Mutating an antibody Fv against a bacterial phosphohydrolase

The target is a bacterial phosphohydrolase, or possibly one domain of it. The site is a mostly helical surface, with adjoining loops, where charged residues and histidines lie among aliphatic side chains.

Target sequence: MATLLKALHFAANKHRDQRRKDIEASPYINHPIEVAEVLARVGGVTDLVTLQGAVLHDTLEDTKTTPEELEAAFGPEVRRVVEEVTDDKRLPKAERKRLQIEHAPHLSARAKQIKLADKISNVRGVTQAPPADWPLERRQEYLNWTEQVVAGCRGCNAALEDFYDRVLAEGRRVLQR

Starting Fv: VH: QVQLQESGPGLVKPSETLSLTCTVSGFSHTKHLDHWVRQAPGKGLEWLGVINSSGTAHYNTPFTSRLTISVDTSKNQFSLKLSSVTAADTAVYYCARHDPSGLNHWGQGTLVTVSS VL: EIVLTQSPDFQSVTPKEKVTITCRASQSVITLLHWYQQKPDQSPKLLIKHATTLESGIPSRFSGSGSGTDFTLTINSLEAEDAATYYCQQMFGPVHTFGQGTKLEIK

In silico complex, binder last:
């Protein structure tokens, strides 16, 4: 309990000035909270390293947080899981997206579950509250990309996989309207 | 220019452990997949296993009890240990790296003979 | 385990001919299938990535097609230097596999 609340407090501070791209510009921390909530409620995940990794999963990518800072605060296992799910920003966006597909099968079980929950959240966001400047085709391509990433994350949590499949199918129906 | 070089003994006695190291030079990314592949004389390619830069490994099913792959990112190296070898493990052993700019960089291969 | 079956195992070919090599997967690998060329006494060399994408520096006479379970490597106008063994590889699951290989020889 206390260790997870510490991670939430840390992530909330790191993301304090970041907003989601939805119409209401909600605080960004809502996304890591949703990812952790899906892991716990749908996935039945009780592993604290996985839940802390979910809460912290965008801190290296989107904030000035360093791997050393994460290790000092949360230990090497949490740092490693967050690193597994963080893209290398030195690369062009197209390459980062391709690498997510290629690396997904080789992630740890902890990282695979975080990716599944993250893609569930992302599909819901793109279909229900899309960025203002995304045309329909871009949203459909995004859903197709998440399906390819999720294909590599299968085999570790059937409940999360089933939920992703339902969320994807619903999202595709919404985008066809 | 990424270059890979296998190193280790060319001769290993039966029942002992085959140990190889792959040294990567040139440009190196923090995220990559490192593979070991072997090829018995006159035979096809056999994938042994892979390790990501975070140290998570996956092994081909026949090798799960005998094979360990490890990575040392500070030295830009990854290694293979195959225990309890027999003559069937005689092969050319290749290391390969899958990095973001391209799928594969391969070493030249090293022949390892398992013989008394 | 995902088994990859190549066809043919061996083919003797004449320069300038069109050559087709197939790879069938025992279950879908979507597009995570790659093609390699291996010349005698050399390391394998990547030709095609993700079923259809030509690797940089590979001649345009090579092409790949397919998705799911059925894949094809095509050499549209064979050159003498293309005599080699060709392998498909899937990277869909955590355990990768190669096909058994297709050896091309020049008549």
């Amino acid at each position: 309990m206390a260790t997870l609340l510490k991670a939430l407090h840390f992530a909330a501070n790191k993301h304090r000035d970041q907003r989601r791209k939805d119409i209401e510009a909600s605080p960004y921390i809502n996304h890591p909270i949703e990812v952790a909530e899906v892991l716990a409620r749908v996935g039945g995940v009780t592993d604290l390293v996985t839940l802390q990794g979910a809460v912290l999963h965008d801190t290296l990518e989107d904030t000035k947080t360093t791997p050393e800072e994460l290790e000092a605060a949360f230990g090497p296992e949490v740092r490693r899981v967050v690193e597994e799910v963080t893209d290398d920003k030195r690369l062009p966006k197209a390459e980062r997206k391709r690498l997510q597909i290629e690396h997904a099968p080789h992630l740890s079980a902890r990282a695979k579950q975080i990716k599944l929950a993250d893609k569930i959240s992302n599909v819901r966001g793109v279909t229900q509250a899309p960025p203002a400047d995304w045309p329909l085709e871009r949203r459909q391509e995004y859903l197709n990309w998440t399906e390819q990433v999720v294909a590599g994350c299968r085999g570790c949590n059937a409940a999360l996989e089933d939920f992703y499949d339902r969320v994807l199918a619903e999202g595709r129906r919404v985008l066809q309207r | 220019q990424v270059q890979l070089q296998e190193s280790g003994p060319g001769l290993v006695k039966p029942s002992e452990t085959l140990s190889l190291t792959c040294t990567v030079s040139g440009f190196s990314h923090t995220k990559h997949l490192d593979h070991w592949v072997r090829q018995a004389p006159g035979k096809g390619l056999e994938w042994l296993g892979v390790i990501n830069s975070s140290g998570t490994a996956h092994y081909n099913t026949p090798f799960t009890s005998r094979l360990t792959i490890s990575v040392d990112t500070s030295k830009n190296q990854f290694s293979l240990k195959l225990s309890s070898v027999t003559a069937a493990d005689t092969a050319v052993y290749y290391c390969a790296r899958h990095d973001p700019s391209g799928l594969n960089h391969w070493g030249q291969g090293t022949l390892v003979t398992v013989s008394s | 385990e995902i088994v990859l079956t190549q066809s043919p195992d061996f083919q003797s070919v004449t320069p300038k001919e069109k050559v087709t090599i197939t790879c069938r997967a025992s279950q879908s690998v979507i597009t995570l299938l790659h093609w390699y060329q291996q010349k005698p006494d050399q390391s394998p060399k990547l030709l095609i990535k993700h079923a259809t994408t030509l690797e940089s520096g590979i001649p345009s006479r090579f092409s790949g097609s397919g998705s799911g379970t059925d894949f094809t490597l095509t050499i549209n106008s064979l050159e003498a230097e293309d005599a080699a063994t060709y392998y498909c590889q899937q990277m869909f699951g955590p355990v990768h596999t190669f096909g058994q290989g297709t050896k091309l020889e020049i008549k």

The prefixes H: and L: mark the antibody's heavy and light chains, and target residues have no prefix. Numbering runs sequentially along each chain and follows no antibody scheme. All structures and outcomes here are computed, and none has been confirmed by experiment.

In the starting model, H:L33, H:V50, H:H58 and L:H96 gather around H106, while H:H98 and L:H50 hydrogen-bond to E102. This design serves as the current lead until a mutant outperforms it.

With L:L32->V in CDR-L1, predicted affinity decreases sharply. The leucine rests against I101, whereas the valine mutant cannot be placed reliably on the target. Valine is shorter and branches nearer the backbone, so it probably fails to reach this hydrophobic partner.

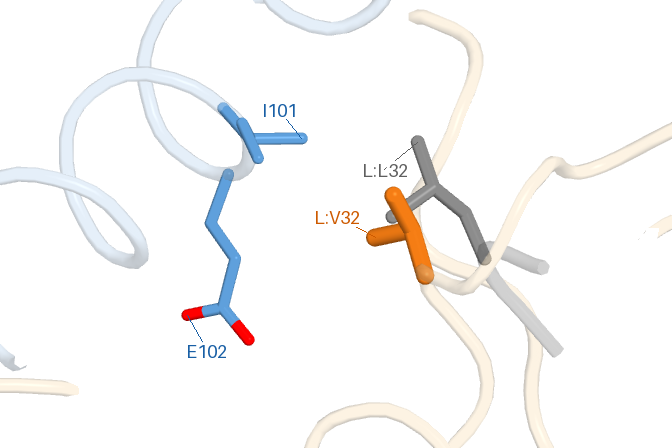
L:L32->V is shown with the old side chain in gray, the new one in orange, and target residues I101 and E102 in blue. These views use one predicted model apiece and draw its polar contacts as dashes; the discussion ignores those that don't recur across predictions.

The CDR-H2 mutant H:H58->I comes out far behind in the prediction. The original histidine lies against H106, and with isoleucine no dependable binding arrangement emerges. A beta-branched side chain may fit poorly where the flat ring sat.

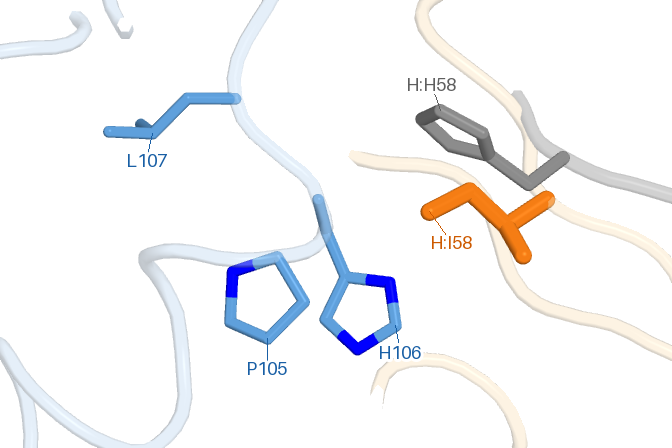
H:H58->I is shown beside target residues P105, H106 and L107.

With L:T31->E in CDR-L1, the modelled interface improves. Threonine has no consistent partner, but glutamate forms a salt bridge with R98, and L:F92 also settles against I101. The added length and negative charge plausibly recruit an arginine that threonine leaves unused. This mutant becomes the current lead.

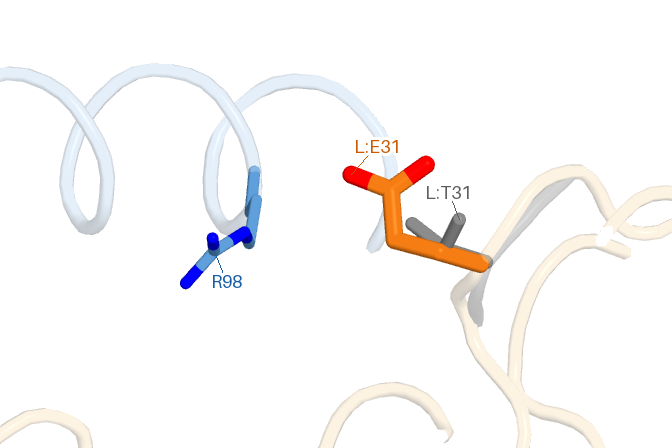
L:T31->E appears with target R98, with the old binder overlaid on the new pose.

The CDR-L3 mutation L:P94->Q is predicted to destabilize the complex greatly. Proline sits against the target's own P105. Glutamine instead hydrogen-bonds to the backbone of I101, and the antibody docks differently. The ring's nonpolar contact and its restraint on the loop may both help hold the original orientation.

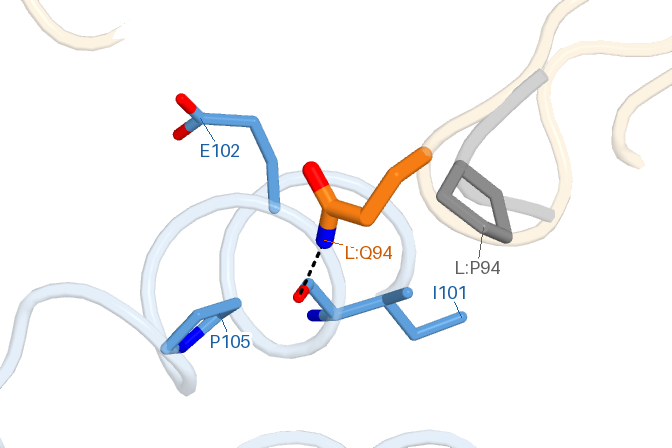
L:P94->Q appears with target I101, E102 and P105, with the old binder overlaid on the new pose.

The CDR-H1 mutant H:L33->T is predicted to bind much more weakly. Leucine spans H103 and H106, while threonine leaves the docking uncertain. A short, partly polar side chain probably cannot cover these rings as leucine does.

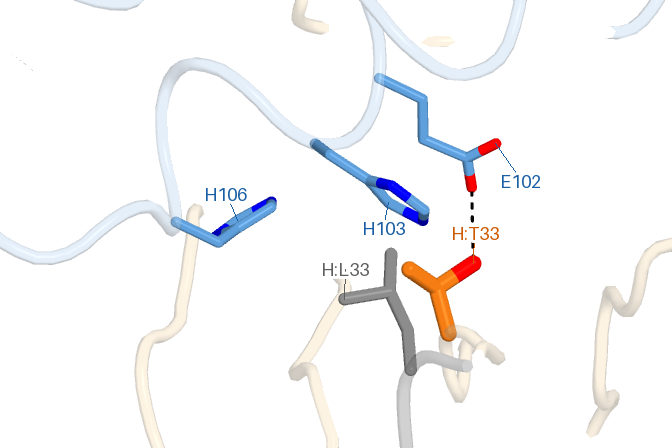
H:L33->T is drawn with target E102, H103 and H106.

With H:H98->S in CDR-H3, predicted affinity increases greatly. The histidine's hydrogen bond to E102 disappears, and serine makes no lasting contact of its own. However, H:S101 now bonds to E102, and the backbone of H:P100 bonds to H103. The smaller residue may let the loop settle more favorably. The gain comes despite the loss of the L:E31 salt bridge and of packing by H:L33 on H103 and H:S54 on E84. The current lead now carries L:E31 and H:S98.

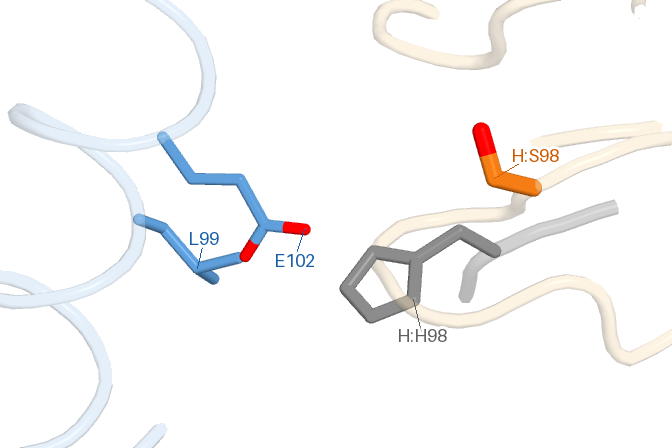
H:H98->S is shown near target L99 and E102.

The combination H:T30->V/H:K31->R/H:V50->I/H:P100->L, spread over the heavy-chain CDRs, comes out behind in the prediction. H:V30 and H:I50 turn glancing contacts into packing on E83 and H106, respectively. H:R31 keeps lysine's bonds to the backbone of E84 and T86, and trades packing on E84 for a salt bridge with D87 and a hydrogen bond to H103. H:L100 leans on L91 instead of L99 while retaining the backbone bond to H103. These apparently richer contacts do not explain the decline, and no single mutation can be blamed.

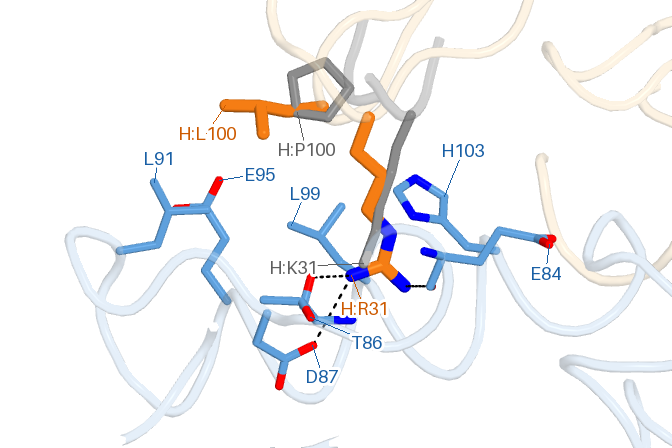
H:K31->R/H:P100->L is drawn with target residues including E84, T86, D87, L91 and H103.

With H:S101->G in CDR-H3, the modelled interface deteriorates. Serine's hydrogen bond to E102 is lost, and glycine only grazes L99. Elsewhere, H:L33 regains H103, H:P100 meets L91, and L:E31 pairs with R98 again. In this background, those contacts seem insufficient to offset the missing hydroxyl or the added flexibility.

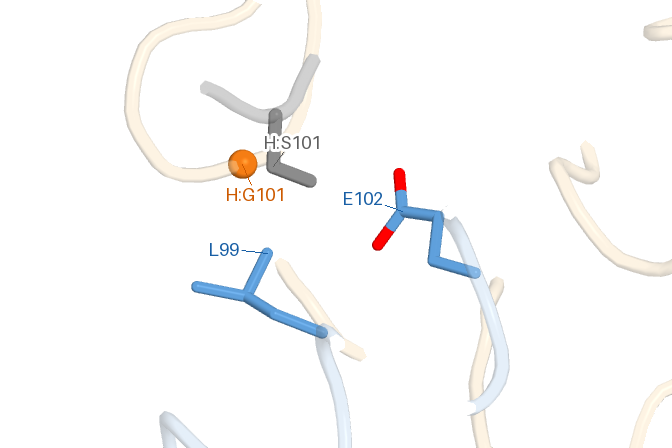
H:S101->G is shown beside target L99 and E102.

The mutant H:S53->L/H:H58->L/H:P100->T/H:S101->G, altered in CDR-H2 and CDR-H3, is predicted to bind more tightly. H:L53 lies against R80 and E84, where serine had no stable contact, probably using the nonpolar stems of these charged residues. H:L58 stays against H106 without the hydrogen bond that histidine had been making, so a ring is not essential here. H:T100 and H:G101 only skim the surface around L99, giving up the bonds to H103 and E102. Meanwhile, H:T30 gains packing and a hydrogen bond with D88, and H:K31 loses its bond to T86 and approaches the like-charged K115.

All four mutations pass into the current lead. Since H:S101->G is unfavorable alone, its companions presumably outweigh or alter its effect, although this comparison cannot divide the credit.

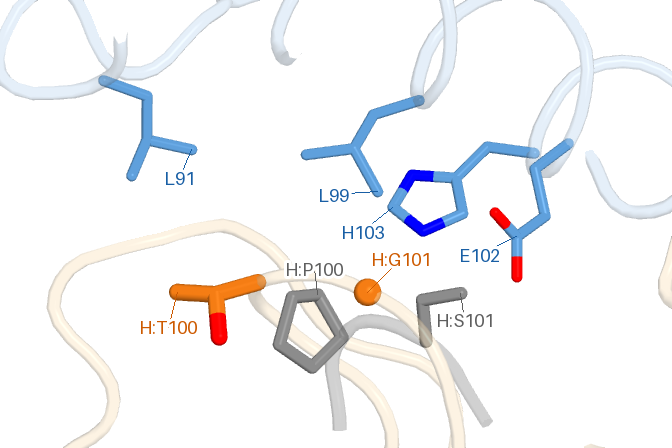
H:P100->T/H:S101->G appears with target L91, L99, E102 and H103.

For H:T30->S/H:L53->H/L:I30->V/L:M91->L, predicted affinity decreases steeply. H:S30 loses D88 and merely brushes E83, although H:H29 picks up a bond to D88. H:H53 keeps R80 but loses E84, L:V30 shifts from I101 to Q148, and L:L91 contacts E102 as methionine did. H:T56 also leaves S108, and the backbone of L:P94 loses its bond to H106. Several small losses of fit may add up, but their shares are unknown.

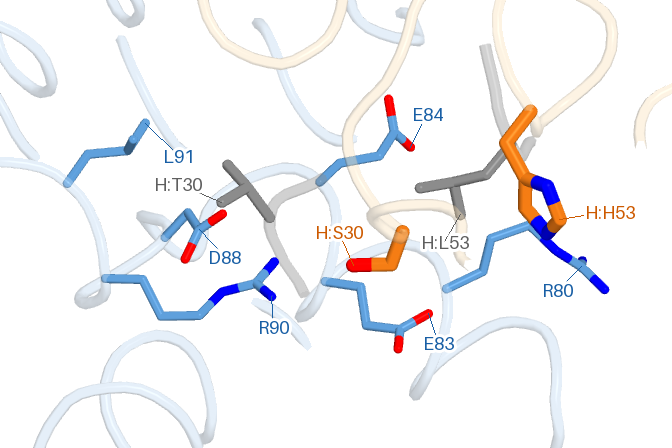
H:T30->S/H:L53->H is drawn with target residues including R80, E83, E84 and D88.

The set H:L33->S/H:L53->D/H:G101->P/H:G102->S is predicted to destabilize the complex severely. No trustworthy arrangement results, so only the old contacts offer clues. Serine probably forfeits the packing of H:L33 on H103 and H106, echoing the earlier threonine mutant. Aspartate would bring negative charge near E84, and replacing the glycines beside L99 and E102 could constrain CDR-H3. Any of these might contribute.

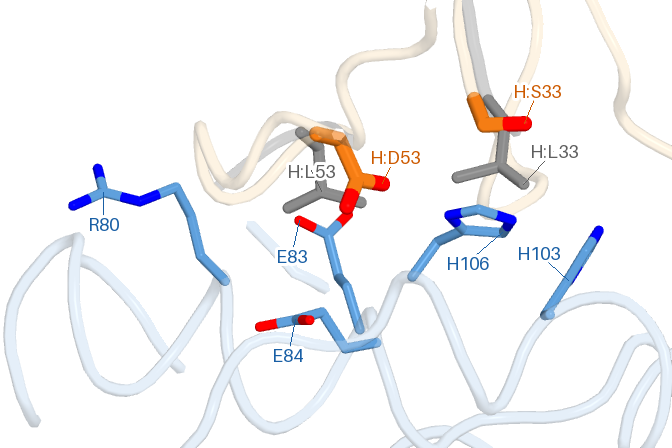
H:L33->S/H:L53->D appears with target R80, E83, E84, H103 and H106, with the mutant overlaid on the earlier design's pose.

The CDR-H3 mutant H:G102->L comes out far behind in the prediction. Glycine hardly meets E102, whereas leucine presses against both L99 and E102. At the same time, H:T30 exchanges its hold on D88 for packing on E83, and H:K31 stops packing against E84. The new bulk may make local contact at the cost of displacing CDR-H1.

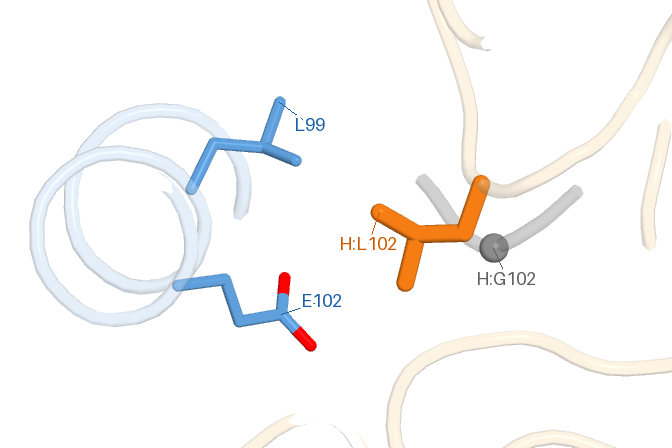
H:G102->L is shown with target L99 and E102.

With L:T53->R in CDR-L2, predicted affinity is essentially unchanged. Threonine lies at the fringe of E95 and R98. Arginine rests against E95 and forms a salt bridge with it, but also approaches the positive R98, so attraction and repulsion may cancel. In addition, D88 changes partner from H:T30 to H:H29, and H:K31 loses its packing on E84. The current lead keeps threonine.

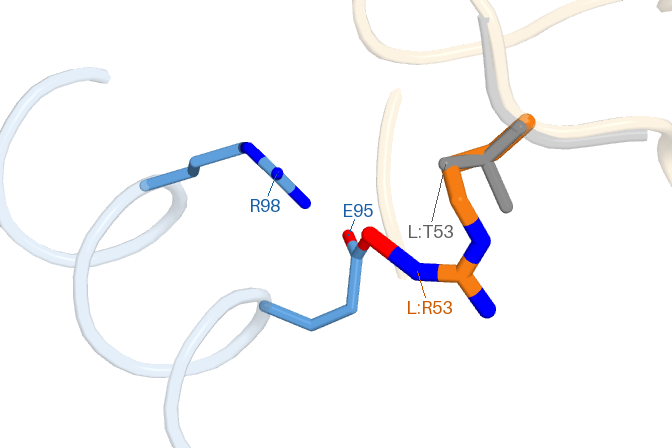
L:T53->R is drawn beside target E95 and R98.

The CDR-H2 mutant H:L53->N is predicted to bind more weakly. Leucine's packing across R80 and E84 dwindles to a faint contact between asparagine and R80. Because the two side chains are broadly similar in shape, this isolated change suggests that nonpolar surface is what helps here.

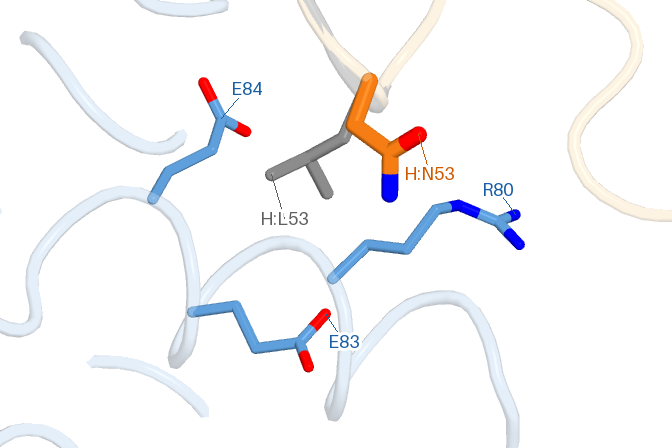
H:L53->N is shown near target R80, E83 and E84.

The best design overall is therefore H:S53->L/H:H58->L/H:H98->S/H:P100->T/H:S101->G/L:T31->E. It comes out far ahead of the starting Fv in the prediction, and its interface is modelled with confidence.

Final Fv: VH: QVQLQESGPGLVKPSETLSLTCTVSGFSHTKHLDHWVRQAPGKGLEWLGVINLSGTALYNTPFTSRLTISVDTSKNQFSLKLSSVTAADTAVYYCARSDTGGLNHWGQGTLVTVSS VL: EIVLTQSPDFQSVTPKEKVTITCRASQSVIELLHWYQQKPDQSPKLLIKHATTLESGIPSRFSGSGSGTDFTLTINSLEAEDAATYYCQQMFGPVHTFGQGTKLEIK

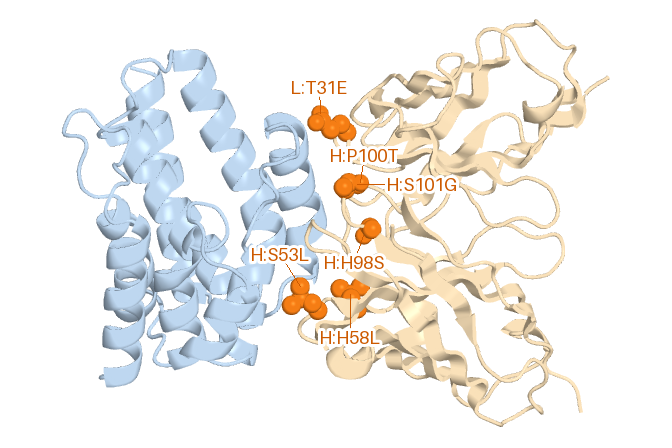
The whole final complex is shown with the target in pale blue, the binder in pale orange, and side chains that differ from the start as orange spheres.

Against this target, the predictions favor a binder that encloses the stretch from I101 to H106. H:L33, H:V50, H:L58 and L:H96 surround H106, while L:I30, L:L32 and L:F92 give I101 nonpolar cover. Single mutations particularly support the leucines H:L33 and L:L32 and the proline L:P94. Around this core, the acidic residues take hydrogen-bonding partners: L:H34 and L:H50 for E102, H:N52 and H:S54 for E84, and H:T30 for D88. The predictions also favor an acidic L:E31 facing R98, a hydrophobic H:L53 across R80 and E84, and a small H:S98 in CDR-H3.

They disfavor shortening the core leucines, isoleucine in place of H:H58, and bulk in place of H:G102. An added salt bridge to E95 brings no predicted benefit when its positive charge also lies near R98. More generally, extra contacts alone do not ensure higher predicted affinity, so each mutation is best judged together with its effect on the neighboring loops.